# Antibody mutations at the interface with XkdR

The target was the bacterial phage-like element PBSX protein XkdR: MRLSEAIKHLAVGAVDAESPVELLPAEVVSVSPVEIKLKENSKLIIPEDAIIIPKRMQSGGDDALEPGDRLMTAALTGGQSFFILDKV

The starting antibody Fv, with heavy (HC) and light (LC) chains each numbered sequentially: VH: QVQLVQSGAEVKKPGASVKVSCKGSGYTFAHLILHWVRQAPGQRLEWIGEILPLDGEAKYNQKFKGRVTLTVDISASTAYMELSSLRSEDTAVYYCARPELALEEGKPGYIWGQGTLVTVSS VL: DVVMTQSPLSLPVTPGEPASISCRSSQSLSSDGSNKSVNWYLQKPGQSPQLLIYGNSLRASGVPDRFSGSGSGTDFTLKISRVEAEDVGVYYCMQRSQYPRTFGQGTKVEIK

Predicted complex (target, then binder):
């Protein structure tokens, strides 16, 4: 998925849910499967099926994720899904 | 309160098709991968495939190549699994499942549909 | 496909006693340095499966601490320190390292 499409869906969802978007730093824990942990809650391992990964960062992409990569993610407050915005 | 509600049991003849629905709710329906898994009577669980509703992209177990199609209707918060060219060995309970994180506890979780029995008999 | 082989397939237990279930994969699931490749599920009689252990060792929400998971490479273990009557059902391991996702045969735990 392209970042612009993810931002559009997140924006619509924020309006529908009446819930602010949070920017959440994260770190890649593994890549087969992809898992991340949030910097502010490192005990929570977020599974791949709750992560929206930009196509360029998927396996075989030009900027494929690697363990230890630092990320900025976006989510709705209290949300169940996490959009990777970029490496930081 | 969050539930995955599946369509009712079906009886089919060999060679027919079946389309099982899985209705979710809320904004997060579109943003979480939905898995399809089946279980024949007395047998192990078997992963059929998964779909991200947001972009409609699906991955399939090659065992079902050409016979299974996963789709979604985001506006209805409903996913579908269609299995064609049914055989008697396709008799199984079919489940949908998606992640349901316990964010306050920092713990993983999944919610599962109640299951849909598909019986294929002549 | 990765084949997951469980042992034992049937496990009669007395309440209060420990139980251990083994799951072995046909190939190493840690080749990229990841050690979070196996989930464990319990299917109680008449119910949908439920997640017990995620990524080898992390307990799911609501799962009592008598359940623990461990393992890496090709060998994975689920332990129940003291089996209770509500623990009866079929336990499945599942590898999540490779596509297709594959399950073990199941281990039926029952009270003897």
């Amino acid at each position: 998925m392209r970042l612009s499409e993810a931002i559009k869906h997140l924006a619509v969802g924020a309006v529908d849910a009446e819930s602010p978007v949070e920017l959440l730093p994260a770190e890649v824990v593994s890549v087969s499967p992809v898992e991340i942990k949030l910097k502010e809650n490192s005990k929570l391992i977020i599974p791949e099926d709750a992560i929206i990964i930009p196509k360029r960062m998927q396996s075989g992409g030009d900027d494929a994720l690697e363990p230890g990569d630092r990320l900025m993610t976006a989510a709705l407050t209290g949300g169940q899904s996490f959009f990777i915005l970029d490496k930081v | 309160q969050v539930q995955l509600v599946q369509s009712g049991a079906e009886v089919k003849k060999p060679g027919a098709s079946v389309k099982v629905s899985c209705k979710g709710s809320g904004y997060t329906f579109a943003h979480l991968i939905l898995h399809w898994v089946r279980q024949a009577p007395g047998q192990r669980l078997e992963w059929i495939g998964e779909i991200l509703p947001l972009d409609g992209e699906a991955k399939y177990n090659q065992k079902f190549k050409g016979r299974v199609t996963l789709t979604v209707d985001i506006s209805a918060s409903t996913a579908y699994m269609e299995l064609s060219s049914l055989r008697s060995e396709d008799t199984a309970v079919y489940y949908c499942a998606r992640p349901e994180l316990a964010l306050e506890e920092g713990k993983p979780g999944y919610i599962w549909g109640q299951g849909t029995l598909v019986t294929v008999s002549s | 496909d990765v084949v997951m082989t469980q042992s034992p397939l049937s496990l009669p237990v007395t309440p209060g006693e420990p139980a251990s279930i083994s799951c072995r994969s046909s190939q190493s699931l840690s080749s990229d340095g990841s050690n979070k490749s196996v989930n464990w599920y319990l299917q109680k009689p008449g119910q949908s499966p439920q997640l017990l252990i995620y990524g080898n060792s992390l307990r799911a929400s609501g799962v009592p601490d008598r359940f623990s998971g461990s393992g890496s490479g090709t060998d994975f273990t689920l332990k129940i320190s003291r089996v209770e009557a509500e623990d009866v059902g079929v336990y499945y391991c599942m590898q999540r390292s490779q596509y297709p996702r594959t399950f073990g045969q199941g281990t039926k735990v029952e009270i003897k």

All structures described here, and all gains, losses and neutral effects, were computed estimates rather than measurements.

## Heavy-chain loops and LC CDR3

Trial 1 tested HC H31→D, and the predicted effect was negative relative to the starting design, the first reference. The histidine had rested against target F83, whereas the aspartate variant could not be placed reliably. A small, charged carboxylate was probably a poor substitute for a ring beside this hydrophobic surface.

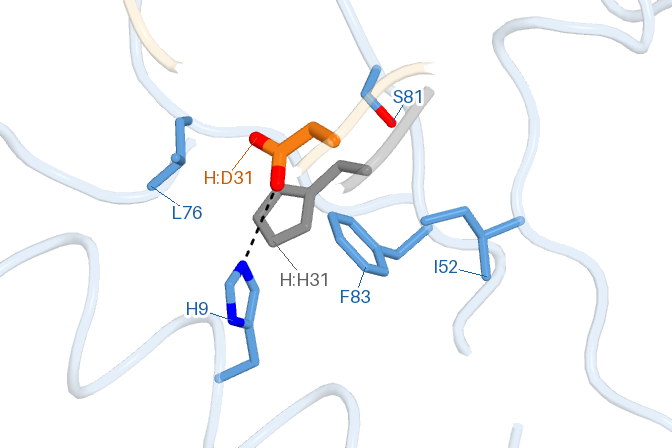
HC H31→D, with the old side chain in gray, the new one in orange, and target residues including L76, S81 and F83 in blue. Only one of the repeated predictions is pictured each time, with dashes for its possible hydrogen bonds; the text goes by what most predictions agree on, which may be fewer bonds.

In trial 2, HC Y27→T + HC E100→R had a negative predicted effect. HC Y27 had lain against target G13 and L76, while HC E100 only grazed target Q80. The variant's binding mode was uncertain, so either the lost aromatic packing or the charge reversal could have been responsible.

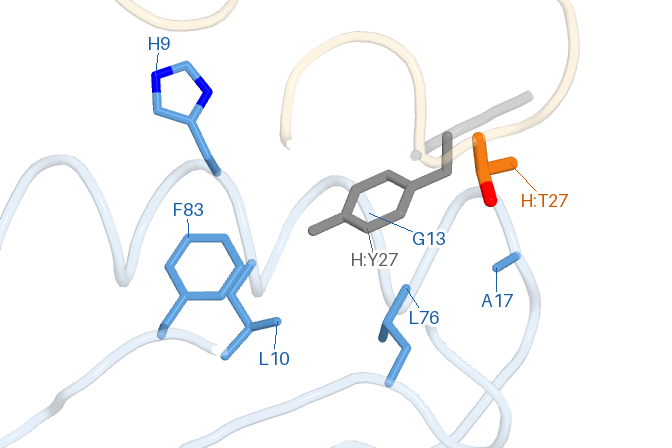
HC Y27→T, overlaid on the reference pose, near target G13, L76 and F83.

Trial 3 combined HC H31→D + LC R101→K, with a negative predicted effect. LC R101 had formed a salt bridge with target E48. Lysine kept the charge with less reach, but no dependable model showed whether the bridge survived. Since HC H31→D was unfavorable alone, the lysine's contribution remained unknown.

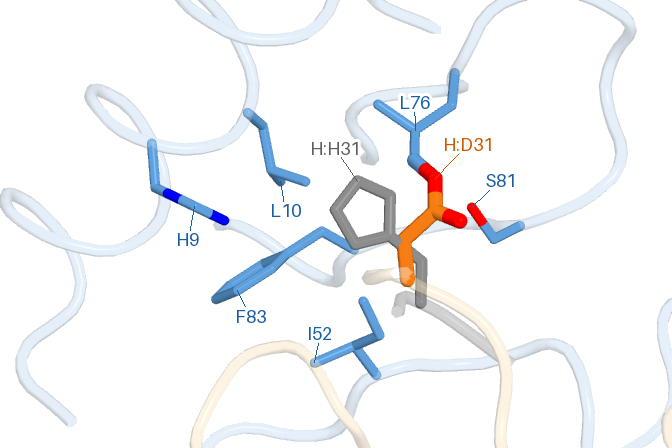
HC H31→D among target H9, I52, L76 and F83.

For HC L54→I + HC P99→R, trial 4 predicted a negative effect. HC L54 had contacted target M1 and H9, and HC P99 had sat against target D49. The variant had no convincing placement. Arginine might seem a good partner for that aspartate, but its bulk, or the altered branching at HC 54, may have spoiled the fit.

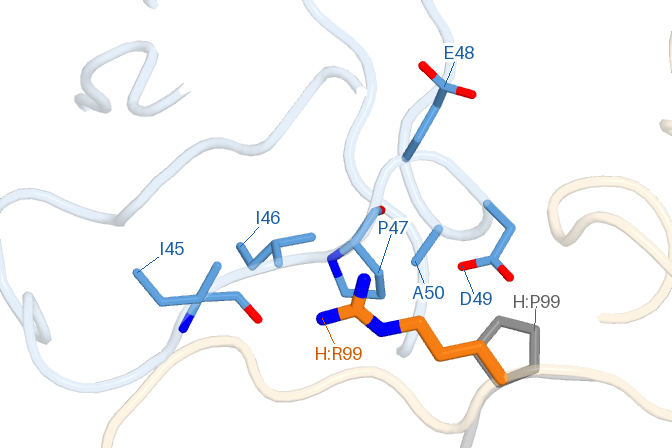
HC P99→R, superimposed on the reference pose, beside target P47, E48 and D49.

Trial 5 introduced LC D32→S + LC R96→Y, and the predicted effect was negative. LC D32 had only brushed target V31, while LC R96 had lain against target P33 and paired with target E35. Tyrosine could not supply that salt bridge, but with two mutations and an unresolved pose, the cause stayed open.

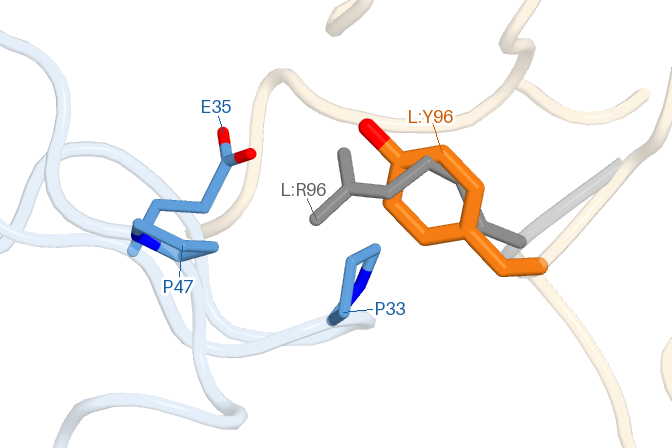
LC R96→Y, laid over the reference pose, with target P33, E35 and P47.

## Around target Q80 and E35

In trial 6, HC E100→S had a positive predicted effect and entered the reference. Both side chains made only marginal contact with target Q80, so the benefit was probably indirect. Hydrogen bonds appeared from HC H31 to target T77 and from HC R98 to target Q80, although some HC CDR1 contacts were lost, including a backbone bond between HC I33 and target D49.

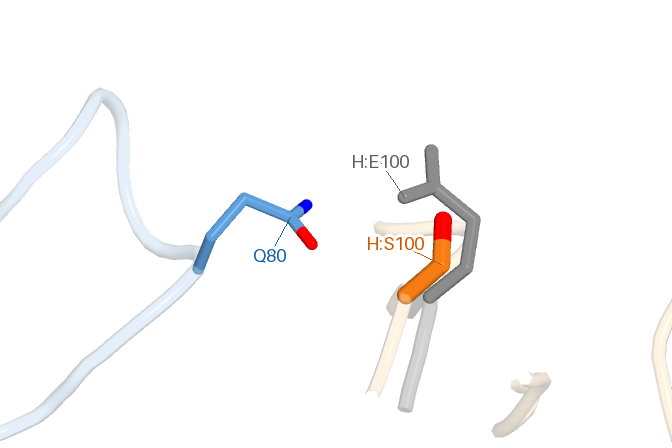
HC E100→S next to target Q80.

Trial 7, LC S37→Y + LC R96→H, was predicted to be neutral and was not retained. The tyrosine packed against target S32 and P33, which serine had scarcely reached. The histidine made no consistent contact, giving up the salt bridge to target E35, and LC R101 switched partners from target E48 to D49. Gains may have offset losses, or the LC R96 bridge may have been dispensable.

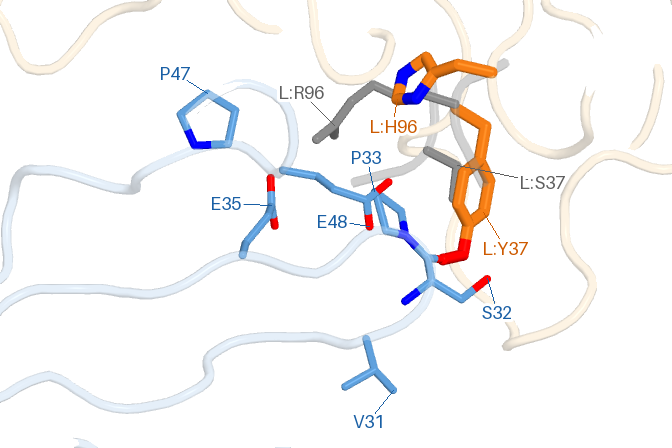
LC S37→Y + LC R96→H near target S32, P33 and E35.

With HC H31→V + HC L101→K in trial 8, the predicted effect was strongly negative. HC H31 had touched target L76 and hydrogen-bonded to target T77 and, through backbone, S81. HC L101 had packed against target P47 and Q80. No trustworthy pose emerged. Valine's inability to form side-chain hydrogen bonds and lysine's charge at a packing site were both plausible causes.

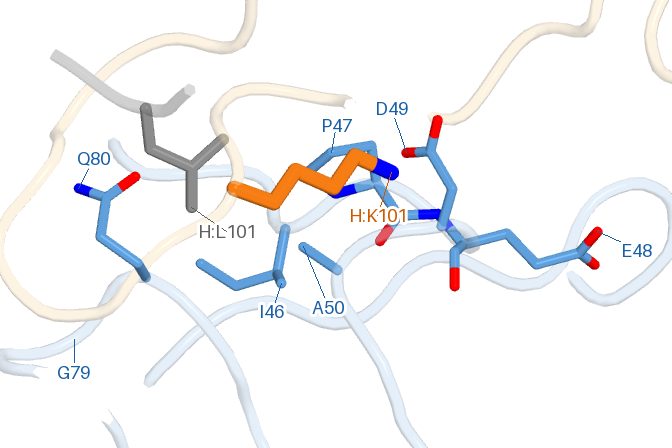
HC L101→K, overlaid on the reference pose, among target I46, P47, A50 and Q80.

Trial 9 paired HC P99→L + LC K36→R for a strongly positive predicted effect, and both joined the reference. The leucine kept contact with target D49 and also reached P47 and A50. The arginine preserved the salt bridge to target E35 while packing against target S30, E35 and I45. The backbone bond from HC I33 to target D49 also returned. Both larger side chains seemed to fill the interface better, though their shares could not be separated.

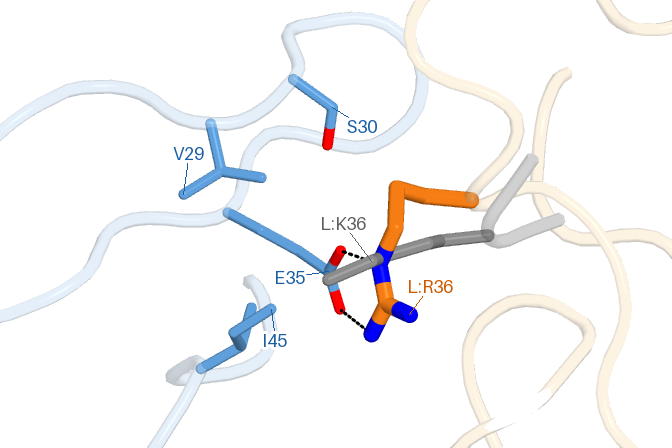
LC K36→R with target V29, S30, E35 and I45.

## HC CDR3 and the surrounding loops

In trial 10, the predicted effect of HC L101→N + LC S97→F was strongly negative. The asparagine lost leucine's packing and backbone hydrogen bond with target Q80 and found no stable partner. The phenylalanine replaced hydrogen bonds to target S32 with packing. HC L103 shifted from target G79 toward L44, I46 and F82, suggesting a rearrangement around HC CDR3.

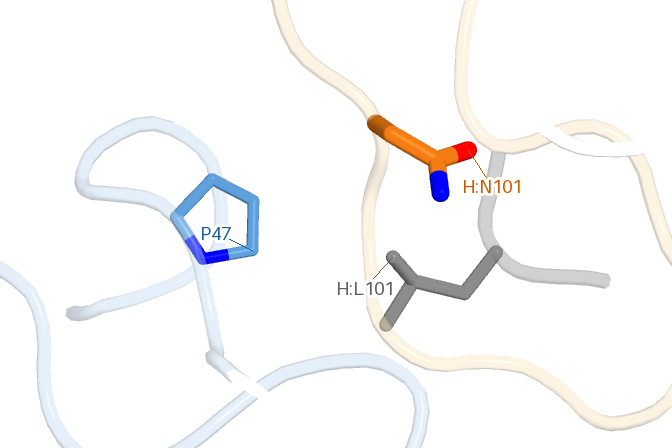
HC L101→N near target P47, with the reference binder laid onto the variant's pose.

Trial 11 made HC L99→P + HC P108→I; the predicted effect was positive, and this variant became the reference. The restored proline touched target D49 and A50 but no longer P47, which HC I108 contacted as its predecessor had. HC R98 regained a hydrogen bond to target Q80 that was lost in trial 9. Isoleucine may have offered target P47 a better hydrophobic surface, though it was not tested alone. Leucine at HC 99 was evidently not required here.

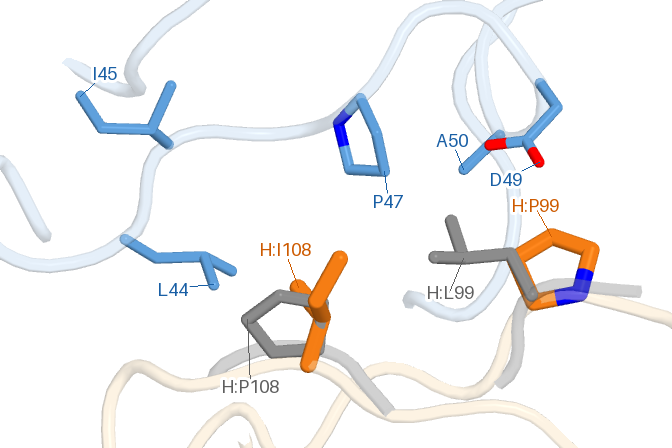
HC L99→P + HC P108→I around target P47, D49 and A50.

HC S100→E, in trial 12, had a neutral predicted effect, so serine stayed. Either residue merely skimmed target Q80, while HC H31 traded its hydrogen bond to target T77 for packing. The advantage of serine in trial 6 therefore appeared to depend on the surrounding sequence.

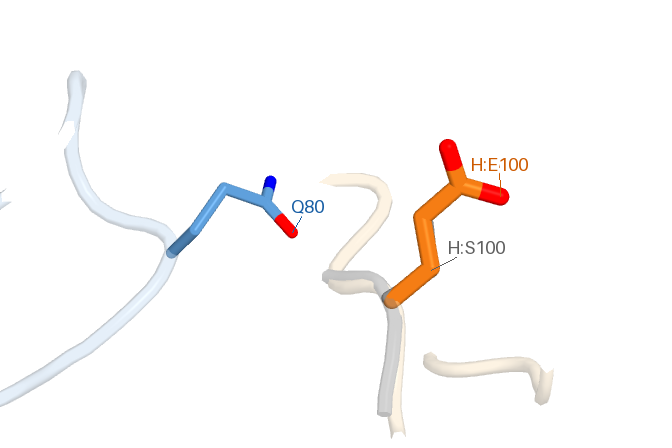
HC S100→E beside target Q80.

Trial 13 tested HC L32→S + HC S100→Q, with essentially no predicted effect, and the reference stood. Shrinking HC 32 removed its packing against target Q80 and S81, and the glutamine remained peripheral. The bond between HC R98 and target Q80 also disappeared, suggesting that these contacts were not critical.

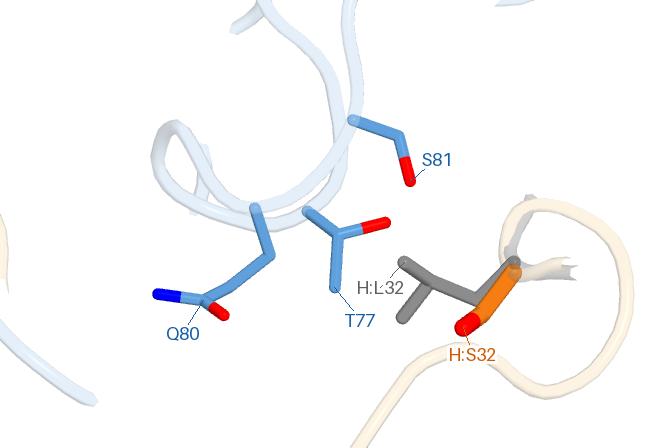
HC L32→S with target T77, Q80 and S81.

For HC Y110→L + LC R36→I in trial 14, a large negative effect was predicted. HC Y110 had packed against and hydrogen-bonded to target D49, but leucine held no lasting contact. The isoleucine touched target E35 and I45 without a salt bridge. Two target carboxylates thus lost polar partners, which probably explained the penalty, though neither mutation was isolated.

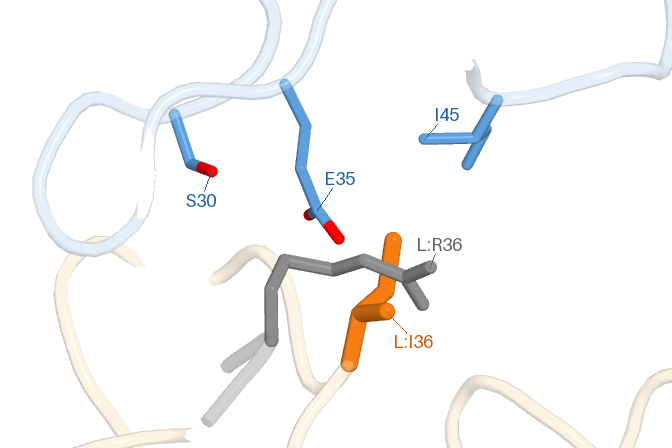
LC R36→I near target S30, E35 and I45.

Trial 15 examined LC S97→F alone; its predicted effect was neutral, and it was not kept. Packing again replaced the hydrogen bonds to target S32, while LC S37 gained a bond to that residue's backbone. This tolerance pointed to HC L101→N as the main liability in trial 10, although the reference had since changed.

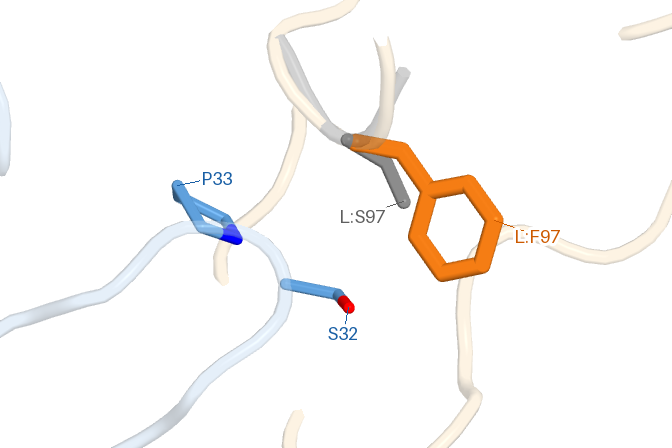
LC S97→F beside target S32 and P33.

## The whole interface

The best design came from trial 11. It carried HC E100→S + HC P108→I + LC K36→R, with a strongly positive predicted effect relative to the start and a confidently modelled interface.

Its sequence was: VH: QVQLVQSGAEVKKPGASVKVSCKGSGYTFAHLILHWVRQAPGQRLEWIGEILPLDGEAKYNQKFKGRVTLTVDISASTAYMELSSLRSEDTAVYYCARPSLALEEGKIGYIWGQGTLVTVSS VL: DVVMTQSPLSLPVTPGEPASISCRSSQSLSSDGSNRSVNWYLQKPGQSPQLLIYGNSLRASGVPDRFSGSGSGTDFTLKISRVEAEDVGVYYCMQRSQYPRTFGQGTKVEIK

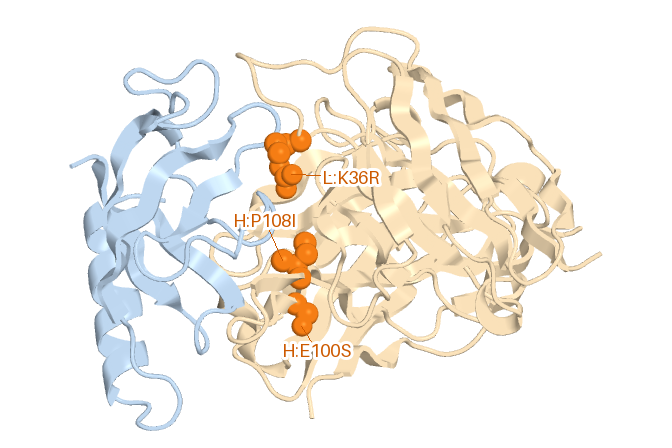
The final complex, with the target in pale blue, the binder in pale orange, and side chains differing from the start as orange spheres.

The predictions favored hydrophobic side chains around target P47. These were isoleucine at HC 108 and leucine at HC 101, which in the final model also reached target I46, A50, Q80 and F82. The target's acidic residues were best served by polar partners: arginine at LC 36 and LC 96 for target E35, arginine at LC 101 for target E48, and HC Y110 with HC H35 for target D49. These preferences rested on modelled contacts and paired mutations, whereas histidine at HC 31, beside target L76 and T77, was favored over aspartate in a direct comparison.

HC 32, HC 100 and LC 97 tolerated some change. The predictions argued against aspartate at HC 31, a polar or charged residue at HC 101, and replacing both HC Y110 and LC R36 with aliphatic side chains.